Client: The target is a MoaD/ThiS family protein from Ignisphaera aggregans.

Target sequence: MSSYRVSIIVKLTFLGHLKDIIGVKFLDIQISSKVKLGEFLRLALGMYPSLNRLLNNEGHITGEEVLVLINGIDINVFEDPYSELYIENSDEITFIPITHGGLTLLLG

Starting nanobody: EVQLVESGGGLVQAGGSLRLSCVASGISLSGNVLAWYRQPPGNERDWVATILGDIIQYADSVKGRFTVSRDNAKNTLYLQMNSLEPEDTATYYCWDVDYNIWGQGTLVTVSS

Structure prediction before any mutation:
């Protein structure tokens, strides 16, 4: 199996109070191979454990109070985004809190 | 019961090598995201490396010196550490990200 040396750099952005939950506003994550969104988020969890505040162990968003955009497109427009979408170089993934008031119970 | 147990730590002179093992029981490591972390004395836990299948990522501070590998038949994750420096002194932990299980750690001390 020949693997190309692929350098895929993905920028994660955490808006609103999510930056306080994660501890940073931005993460730049470099991976060596093209992977599906779910695999990418699982790898990111391995590099940044604080992401478990937003992601379950399969790399999926927990709860319904966070919107995930890839290059501006809501992943929920896809039927199975975590297994169907591939992460490409220069992708930007934005995590946006959905304002609902009193959302602390969903984090707990 | 699900457990990860690290071993292979010890005292080594700068420039030396050690190989750490992380043996899993109660779960299979195959297909999981696995990571090595280290906690230097008096400091927070630092990321060392992450592996998913054939994809391996290393922290800049260890690239070229440390190598992660996995033996699925032995359900074991390895960390080969070469060209050790005193700054590598830390307790090393393995982490199964998918199950969110940490080992208890193994101490590595690198003397100058």
């Amino acid at each position: 199996m020949s693997s190309y040396r692929v350098s895929i750099i993905v920028k994660l952005t955490f808006l609103g109070h999510l930056k306080d939950i994660i501890g940073v506003k931005f993460l730049d994550i470099q991976i060596s191979s093209k992977v599906k969104l779910g695999e990418f988020l699982r790898l990111a969890l391995g590099m940044y454990p604080s992401l478990n505040r937003l992601l379950n162990n399969e790399g999926h968003i927990t709860g319904e109070e966070v919107l995930v955009l890839i290059n501006g497109i809501d992943i929920n427009v896809f039927e199975d985004p975590y297994s169907e979408l591939y992460i490409e170089n220069s992708d930007e993934i934005t995590f946006i809190p959905i304002t609902h008031g009193g959302l602390t119970l969903l984090l707990g | 019961e699900v457990q990860l147990v690290e071993s292979g730590g010890g005292l080594v002179q700068a420039g030396g090598s050690l190989r750490l093992s992380c043996v899993a029981s109660g779960i299979s490591l195959s297909g999981n995201v696995l990571a090595w972390y280290r906690q230097p004395p008096g400091n927070e836990r630092d990321w060392v490396a992450t592996i998913l299948g054939d994809i391996i990522q290393y922290a800049d501070s260890v690239k070229g010196r440390f190598t992660v590998s996995r033996d699925n038949a032995k359900n074991t994750l390895y960390l080969q550490m070469n060209s050790l420096e005193p700054e590598d002194t830390a307790t090393y932990y393995c982490w199964d990200v998918d199950y969110n299980i940490w080992g208890q750690g193994t101490l590595v001390t690198v003397s100058s």

Consultant: Every structure and binding outcome here is a prediction from a modelled interface, not a measurement.

Client: Numbering the nanobody sequentially, what does T50P do?

Consultant: It scores far below the starting design, our baseline. T50 in CDR2 hydrogen-bonds to the backbone of target G46, on a helix. Proline has no hydroxyl and constrains its own backbone, either of which could explain why the model can no longer place the nanobody reliably.

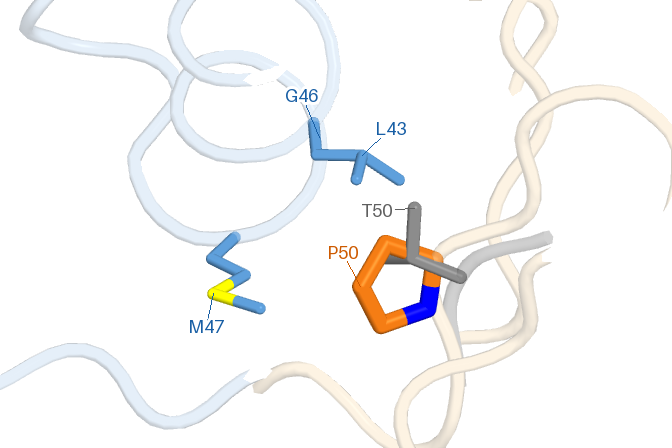
T50P beside target L43, G46 and M47, with the old side chain gray, the new one orange and target residues blue. The close-ups each come from a single predicted structure, whose polar contacts are dashed; the text goes by what most predictions agree on, which may be fewer bonds.

Client: What about V33I, T50S and Y99S together?

Consultant: This candidate is less likely to bind, by the model, and its position is uncertain. V33 in CDR1 rests against target R42, while Y99 in CDR3 only grazes target N57. Isoleucine adds bulk, and serine at 50 keeps a hydroxyl but loses a methyl. Any of the three could be responsible.

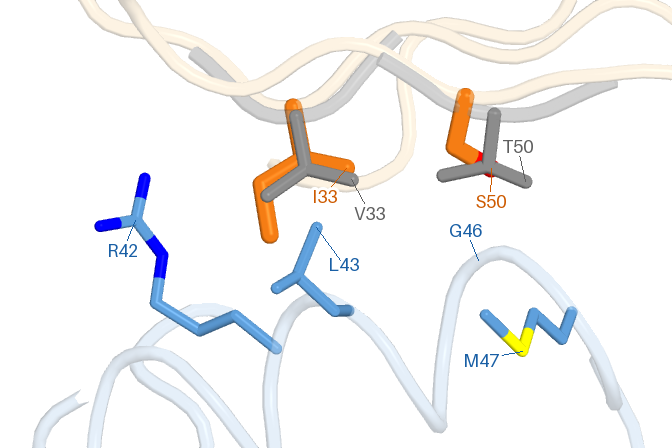
V33I and T50S near target R42, L43, G46 and M47.

Client: And V33E with V97S and D98E?

Consultant: The modelled interface deteriorates sharply, leaving no dependable arrangement. In CDR3, V97 lies against target L45 and G46, and D98 forms a salt bridge with target R42. Serine gives up nonpolar surface, and glutamate at 98 shifts the charge outward. An extra acid at 33, beside that arginine, does not rescue the combination.

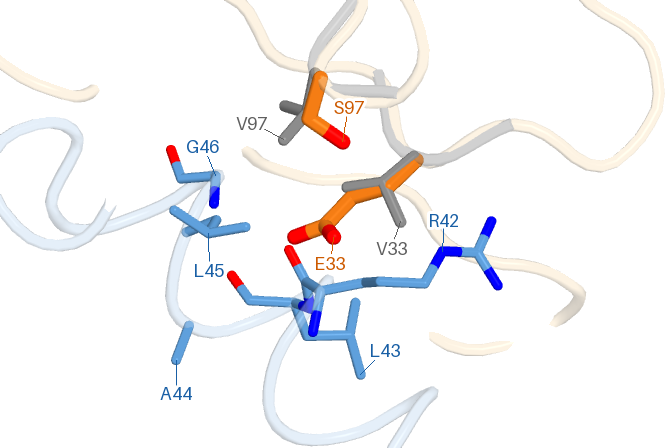
V33E and V97S overlaid on the baseline pose, with target R42 through G46.

Client: How does W95Q fare alone?

Consultant: It is expected to be a much weaker binder. W95 in CDR3 covers target L45, G46 and P49. Glycine has no side chain, so a broad ring can lie close to the helix there. Glutamine is smaller and polar, and probably cannot replace that cover; no convincing complex emerges.

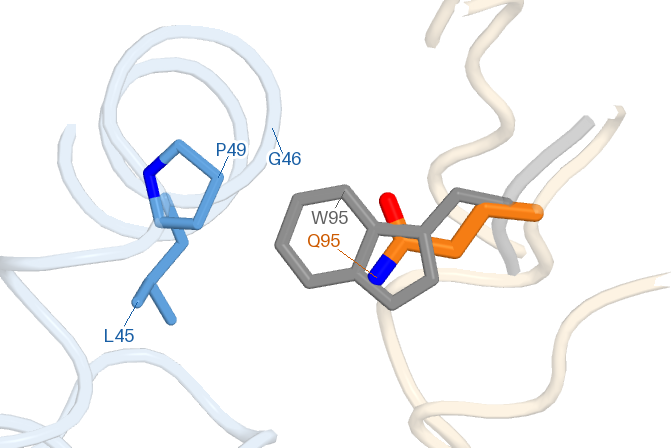
W95Q next to target L45, G46 and P49.

Client: Suppose we combine N32T, L52I and Y99G.

Consultant: That candidate scores well below the baseline and has no clear placement. N32 in CDR1 only brushes target R42, and Y99 is similarly peripheral, but L52 in CDR2 nestles against target E39 and L43. Isoleucine branches nearer the backbone and may fit poorly, although the other substitutions could also disturb their loops.

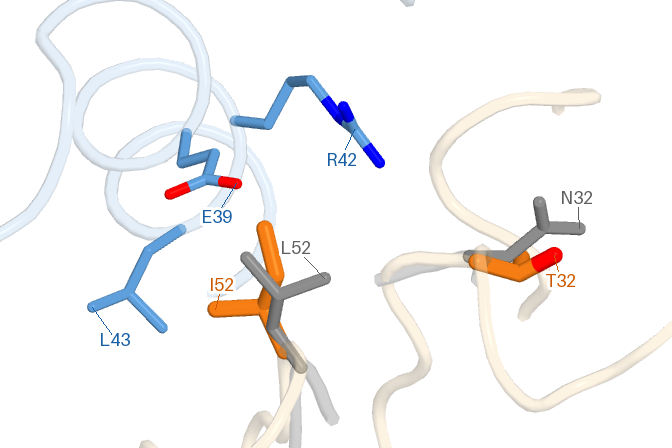
L52I and N32T with target E39, R42 and L43.

Client: What happens with just L52W?

Consultant: It is expected to reduce affinity greatly. Tryptophan is still hydrophobic, yet the model finds no trustworthy fit. I infer that the space leucine fills beside target E39 and L43 does not suit a large, rigid ring.

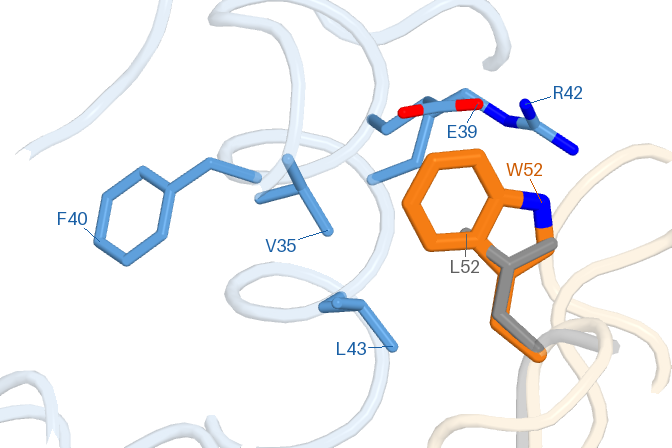
L52W superimposed on the baseline pose, among target V35, E39, F40, R42 and L43.

Client: How about I55Y, Q57A and Y99F?

Consultant: By the model, binding becomes far less likely, with the orientation unresolved. I55 in CDR2 skims target S32, S33, V35 and L43, and nearby Q57 hydrogen-bonds to the backbone of target Q30. Tyrosine may crowd the first site, alanine cannot make that bond, and phenylalanine removes a peripheral hydroxyl. Their effects cannot be separated.

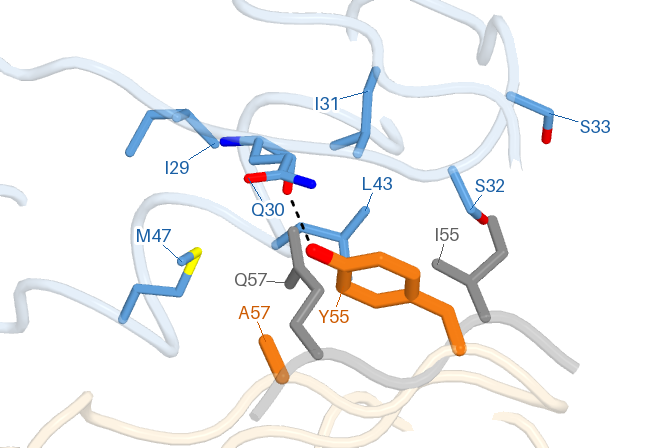
I55Y and Q57A near target I29 through S33, L43 and M47.

Client: Take G31L, L52T and D98S.

Consultant: The candidate falls far below the baseline in score, without a credible pose. All three positions sit around the same target helix: G31 in CDR1 bonds through its backbone to target R42, D98 pairs with that arginine's charge, and L52 packs alongside. Adding bulk at 31, shortening 52 and neutralizing 98 are all plausible costs.

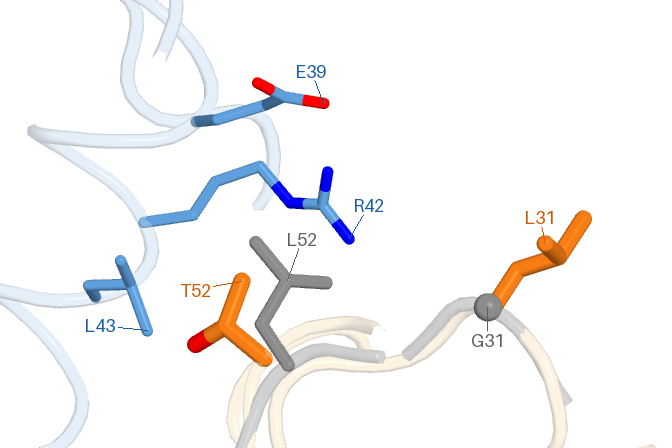
L52T and G31L laid over the baseline pose, with target E39, R42 and L43.

Client: What does L52R give?

Consultant: A much weaker binder is expected. Arginine could in principle pair with target E39, but no stable placement is predicted. It also brings positive charge near target R42 and replaces leucine's compact contact with target L43. As with tryptophan, the site seems to prefer leucine's size and shape.

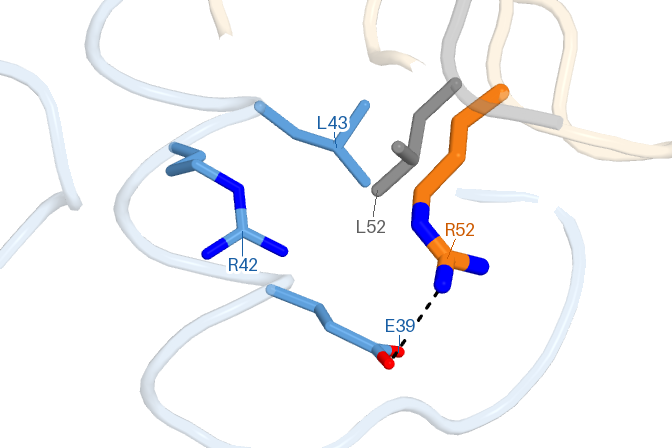
L52R beside target E39, R42 and L43.

Client: And the combination of V33T, I55L and N100H?

Consultant: The modelled interface improves, and this candidate becomes the baseline. T33 is about valine's size, but its hydroxyl adds a hydrogen bond to target R42. L55 settles against target V35, E39 and L43, where isoleucine made only glancing contact. H100 in CDR3 packs against and hydrogen-bonds to target N52, whereas asparagine merely grazed target N57.

Neighbours adjust too. Binder Q57 trades its backbone partner from target Q30 to S32, T50 gains target L43, L52 shifts from target L43 to R42, and W95 loses target L45. No single substitution can claim the gain.

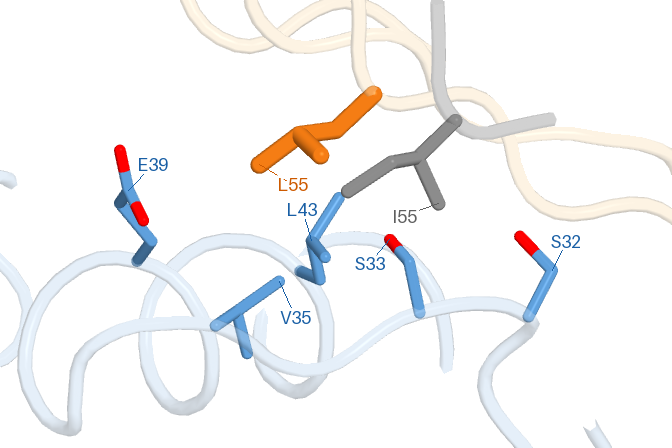
I55L with target S32, S33, V35, E39 and L43.

Client: From there, what does H100D do?

Consultant: It scores about level with the baseline, which we keep. Aspartate loses histidine's contacts with target N52 and finds no lasting partner. Meanwhile, binder L52 regains target L43, Q57 loses it, and V97 loses target G46. The histidine's contacts appear dispensable in this setting.

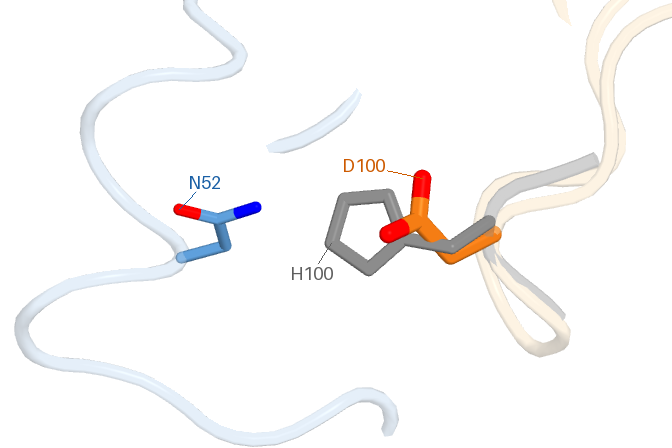
H100D near target N52.

Client: What of T50F, L55V and Q57Y?

Consultant: Together they are expected to cut affinity severely, and the model cannot settle on a complex. All three original residues touch target L43, with Q57 also reaching target I31 and S32. Two aromatic rings might overcrowd this patch, while valine shortens the reach of position 55.

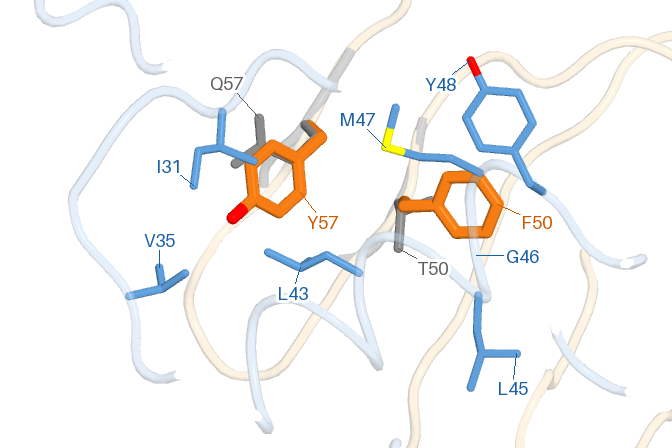
Q57Y and T50F overlaid on the baseline pose, with target I31, V35, L43 and L45 through Y48.

Client: And L55Y by itself?

Consultant: The modelled interface deteriorates badly. Leucine fits against target V35, E39 and L43; with tyrosine, the docking becomes uncertain. This isolates a residue seen earlier only in combination, and suggests that a long aromatic side chain is too bulky here.

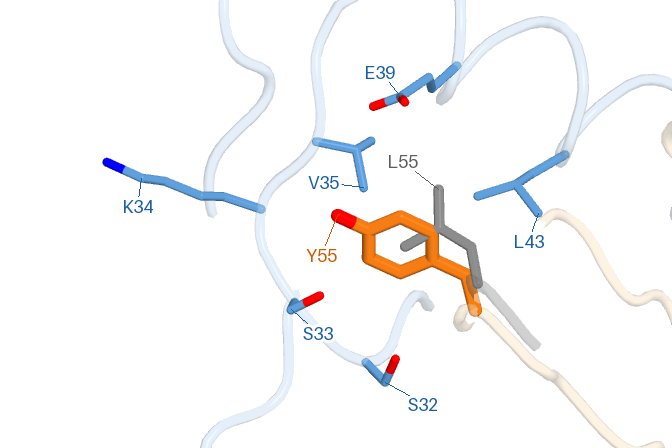
L55Y among target S32 through V35, E39 and L43.

Client: Consider L52F, L55V and I56A.

Consultant: This candidate is far less likely to bind, by the model, and lacks a well-defined position. L52 lies against target E39 and R42, L55 against the adjoining patch, and I56 hardly reaches target S32. Enlarging one leucine while shrinking the other may spoil CDR2's fit, though alanine could contribute too.

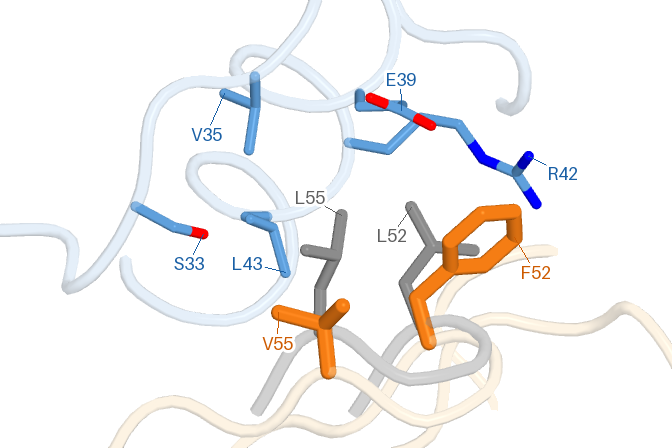
L52F and L55V superimposed on the baseline pose, with target S33, V35, E39, R42 and L43.

Client: What is the effect of Q57V?

Consultant: It is expected to enhance affinity substantially, so it becomes the baseline. Glutamine touched target I31 and L43 and hydrogen-bonded to the backbone of target S32. Valine gives up that bond but packs against target I31 and M47. A compact nonpolar group probably suits these hydrophobic neighbours well enough to outweigh the loss.

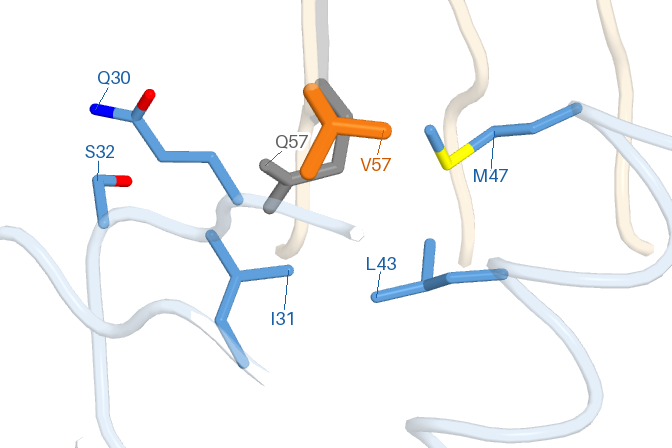
Q57V with target Q30, I31, S32, L43 and M47.

Client: With V57 in place, how does H100D fare?

Consultant: It scores far below the new baseline. Histidine rests against target N52, and with aspartate the whole placement becomes doubtful. The same substitution was neutral alongside binder Q57, so losing that contact does not explain the drop. Its effect seems to depend on the rest of the sequence.

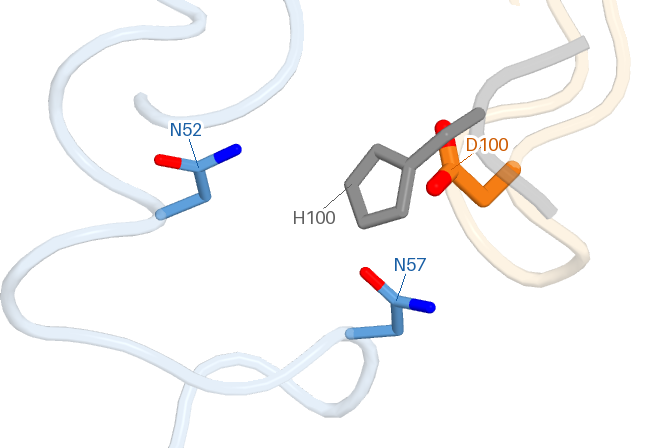
H100D beside target N52 and N57.

Client: What about S30R, V57E and H100D together?

Consultant: The candidate is expected to be a stronger binder and takes over as the baseline. E57 keeps valine's contacts with target I31 and M47, adds L43 and S32, and hydrogen-bonds to both the backbone and side chain of target S32. Its carbon stem can pack while its carboxylate accepts hydrogen bonds.

Position 30 in CDR1 has no persistent target contact as serine or arginine, and D100 only brushes target N52. The contacts point toward E57, but it is not tested alone, and they do not explain why D100 is tolerated again.

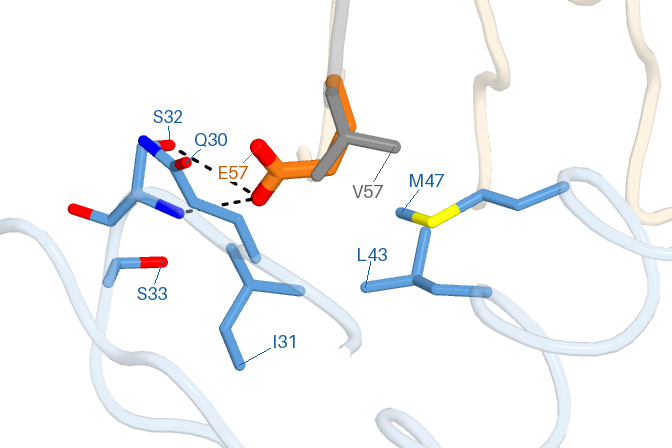
V57E with target Q30 through S33, L43 and M47.

Client: And A35I, L52S and L55W?

Consultant: The modelled interface deteriorates steeply, with no reliable pose. Binder A35 just reaches target G46, so isoleucine may be cramped. Serine removes most of the surface L52 offers target E39, R42 and L43. Tryptophan at 55 may crowd the patch around target V35, as tyrosine seemed to. The blame cannot be divided.

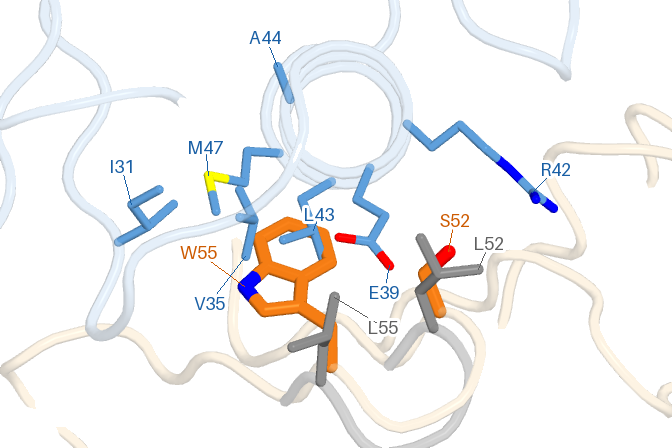
L55W and L52S laid over the baseline pose, with target I31, V35, E39, R42 through A44 and M47.

Client: Which design comes out best overall?

Consultant: The one carrying S30R, V33T, I55L, Q57E and N100D. It scores far above the start, and its predicted interface is confident.

Final sequence: EVQLVESGGGLVQAGGSLRLSCVASGISLRGNTLAWYRQPPGNERDWVATILGDLIEYADSVKGRFTVSRDNAKNTLYLQMNSLEPEDTATYYCWDVDYDIWGQGTLVTVSS

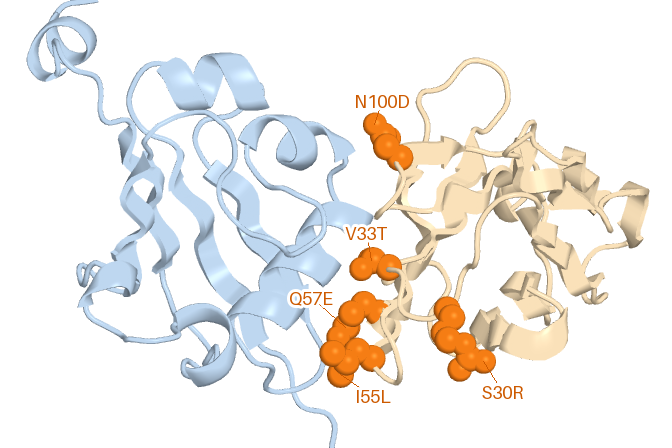
The whole final complex, with the target pale blue, the binder pale orange and side chains that differ from the start as orange spheres.

Client: So what does this target want from a binder?

Consultant: The predictions favor a close fit along the target helix containing E39, R42, L43 and G46. Target R42 takes polar partners: the binder's G31 backbone, T33 hydroxyl and D98 carboxylate, with D98 also bonding to target N57.

Around target L45, G46 and P49, they favor the broad ring of binder W95, with V97 beside it. Binder T50 and framework Y37 supply hydrogen bonds to the helix backbone, while framework W47 covers target M47. These framework residues are never varied, so their importance is inferred from contacts alone.

In CDR2, the model prefers leucines at 52 and 55, against target E39 and L43. Position 57 does well with a side chain that packs on target I31 and M47: valine, or, in the best combination, glutamate that also bonds to target S32.

The predictions argue against proline at binder position 50, tryptophan or arginine at 52, tyrosine at 55 and glutamine at 95. Aspartate at 100 depends on context and needs judging afresh in each design.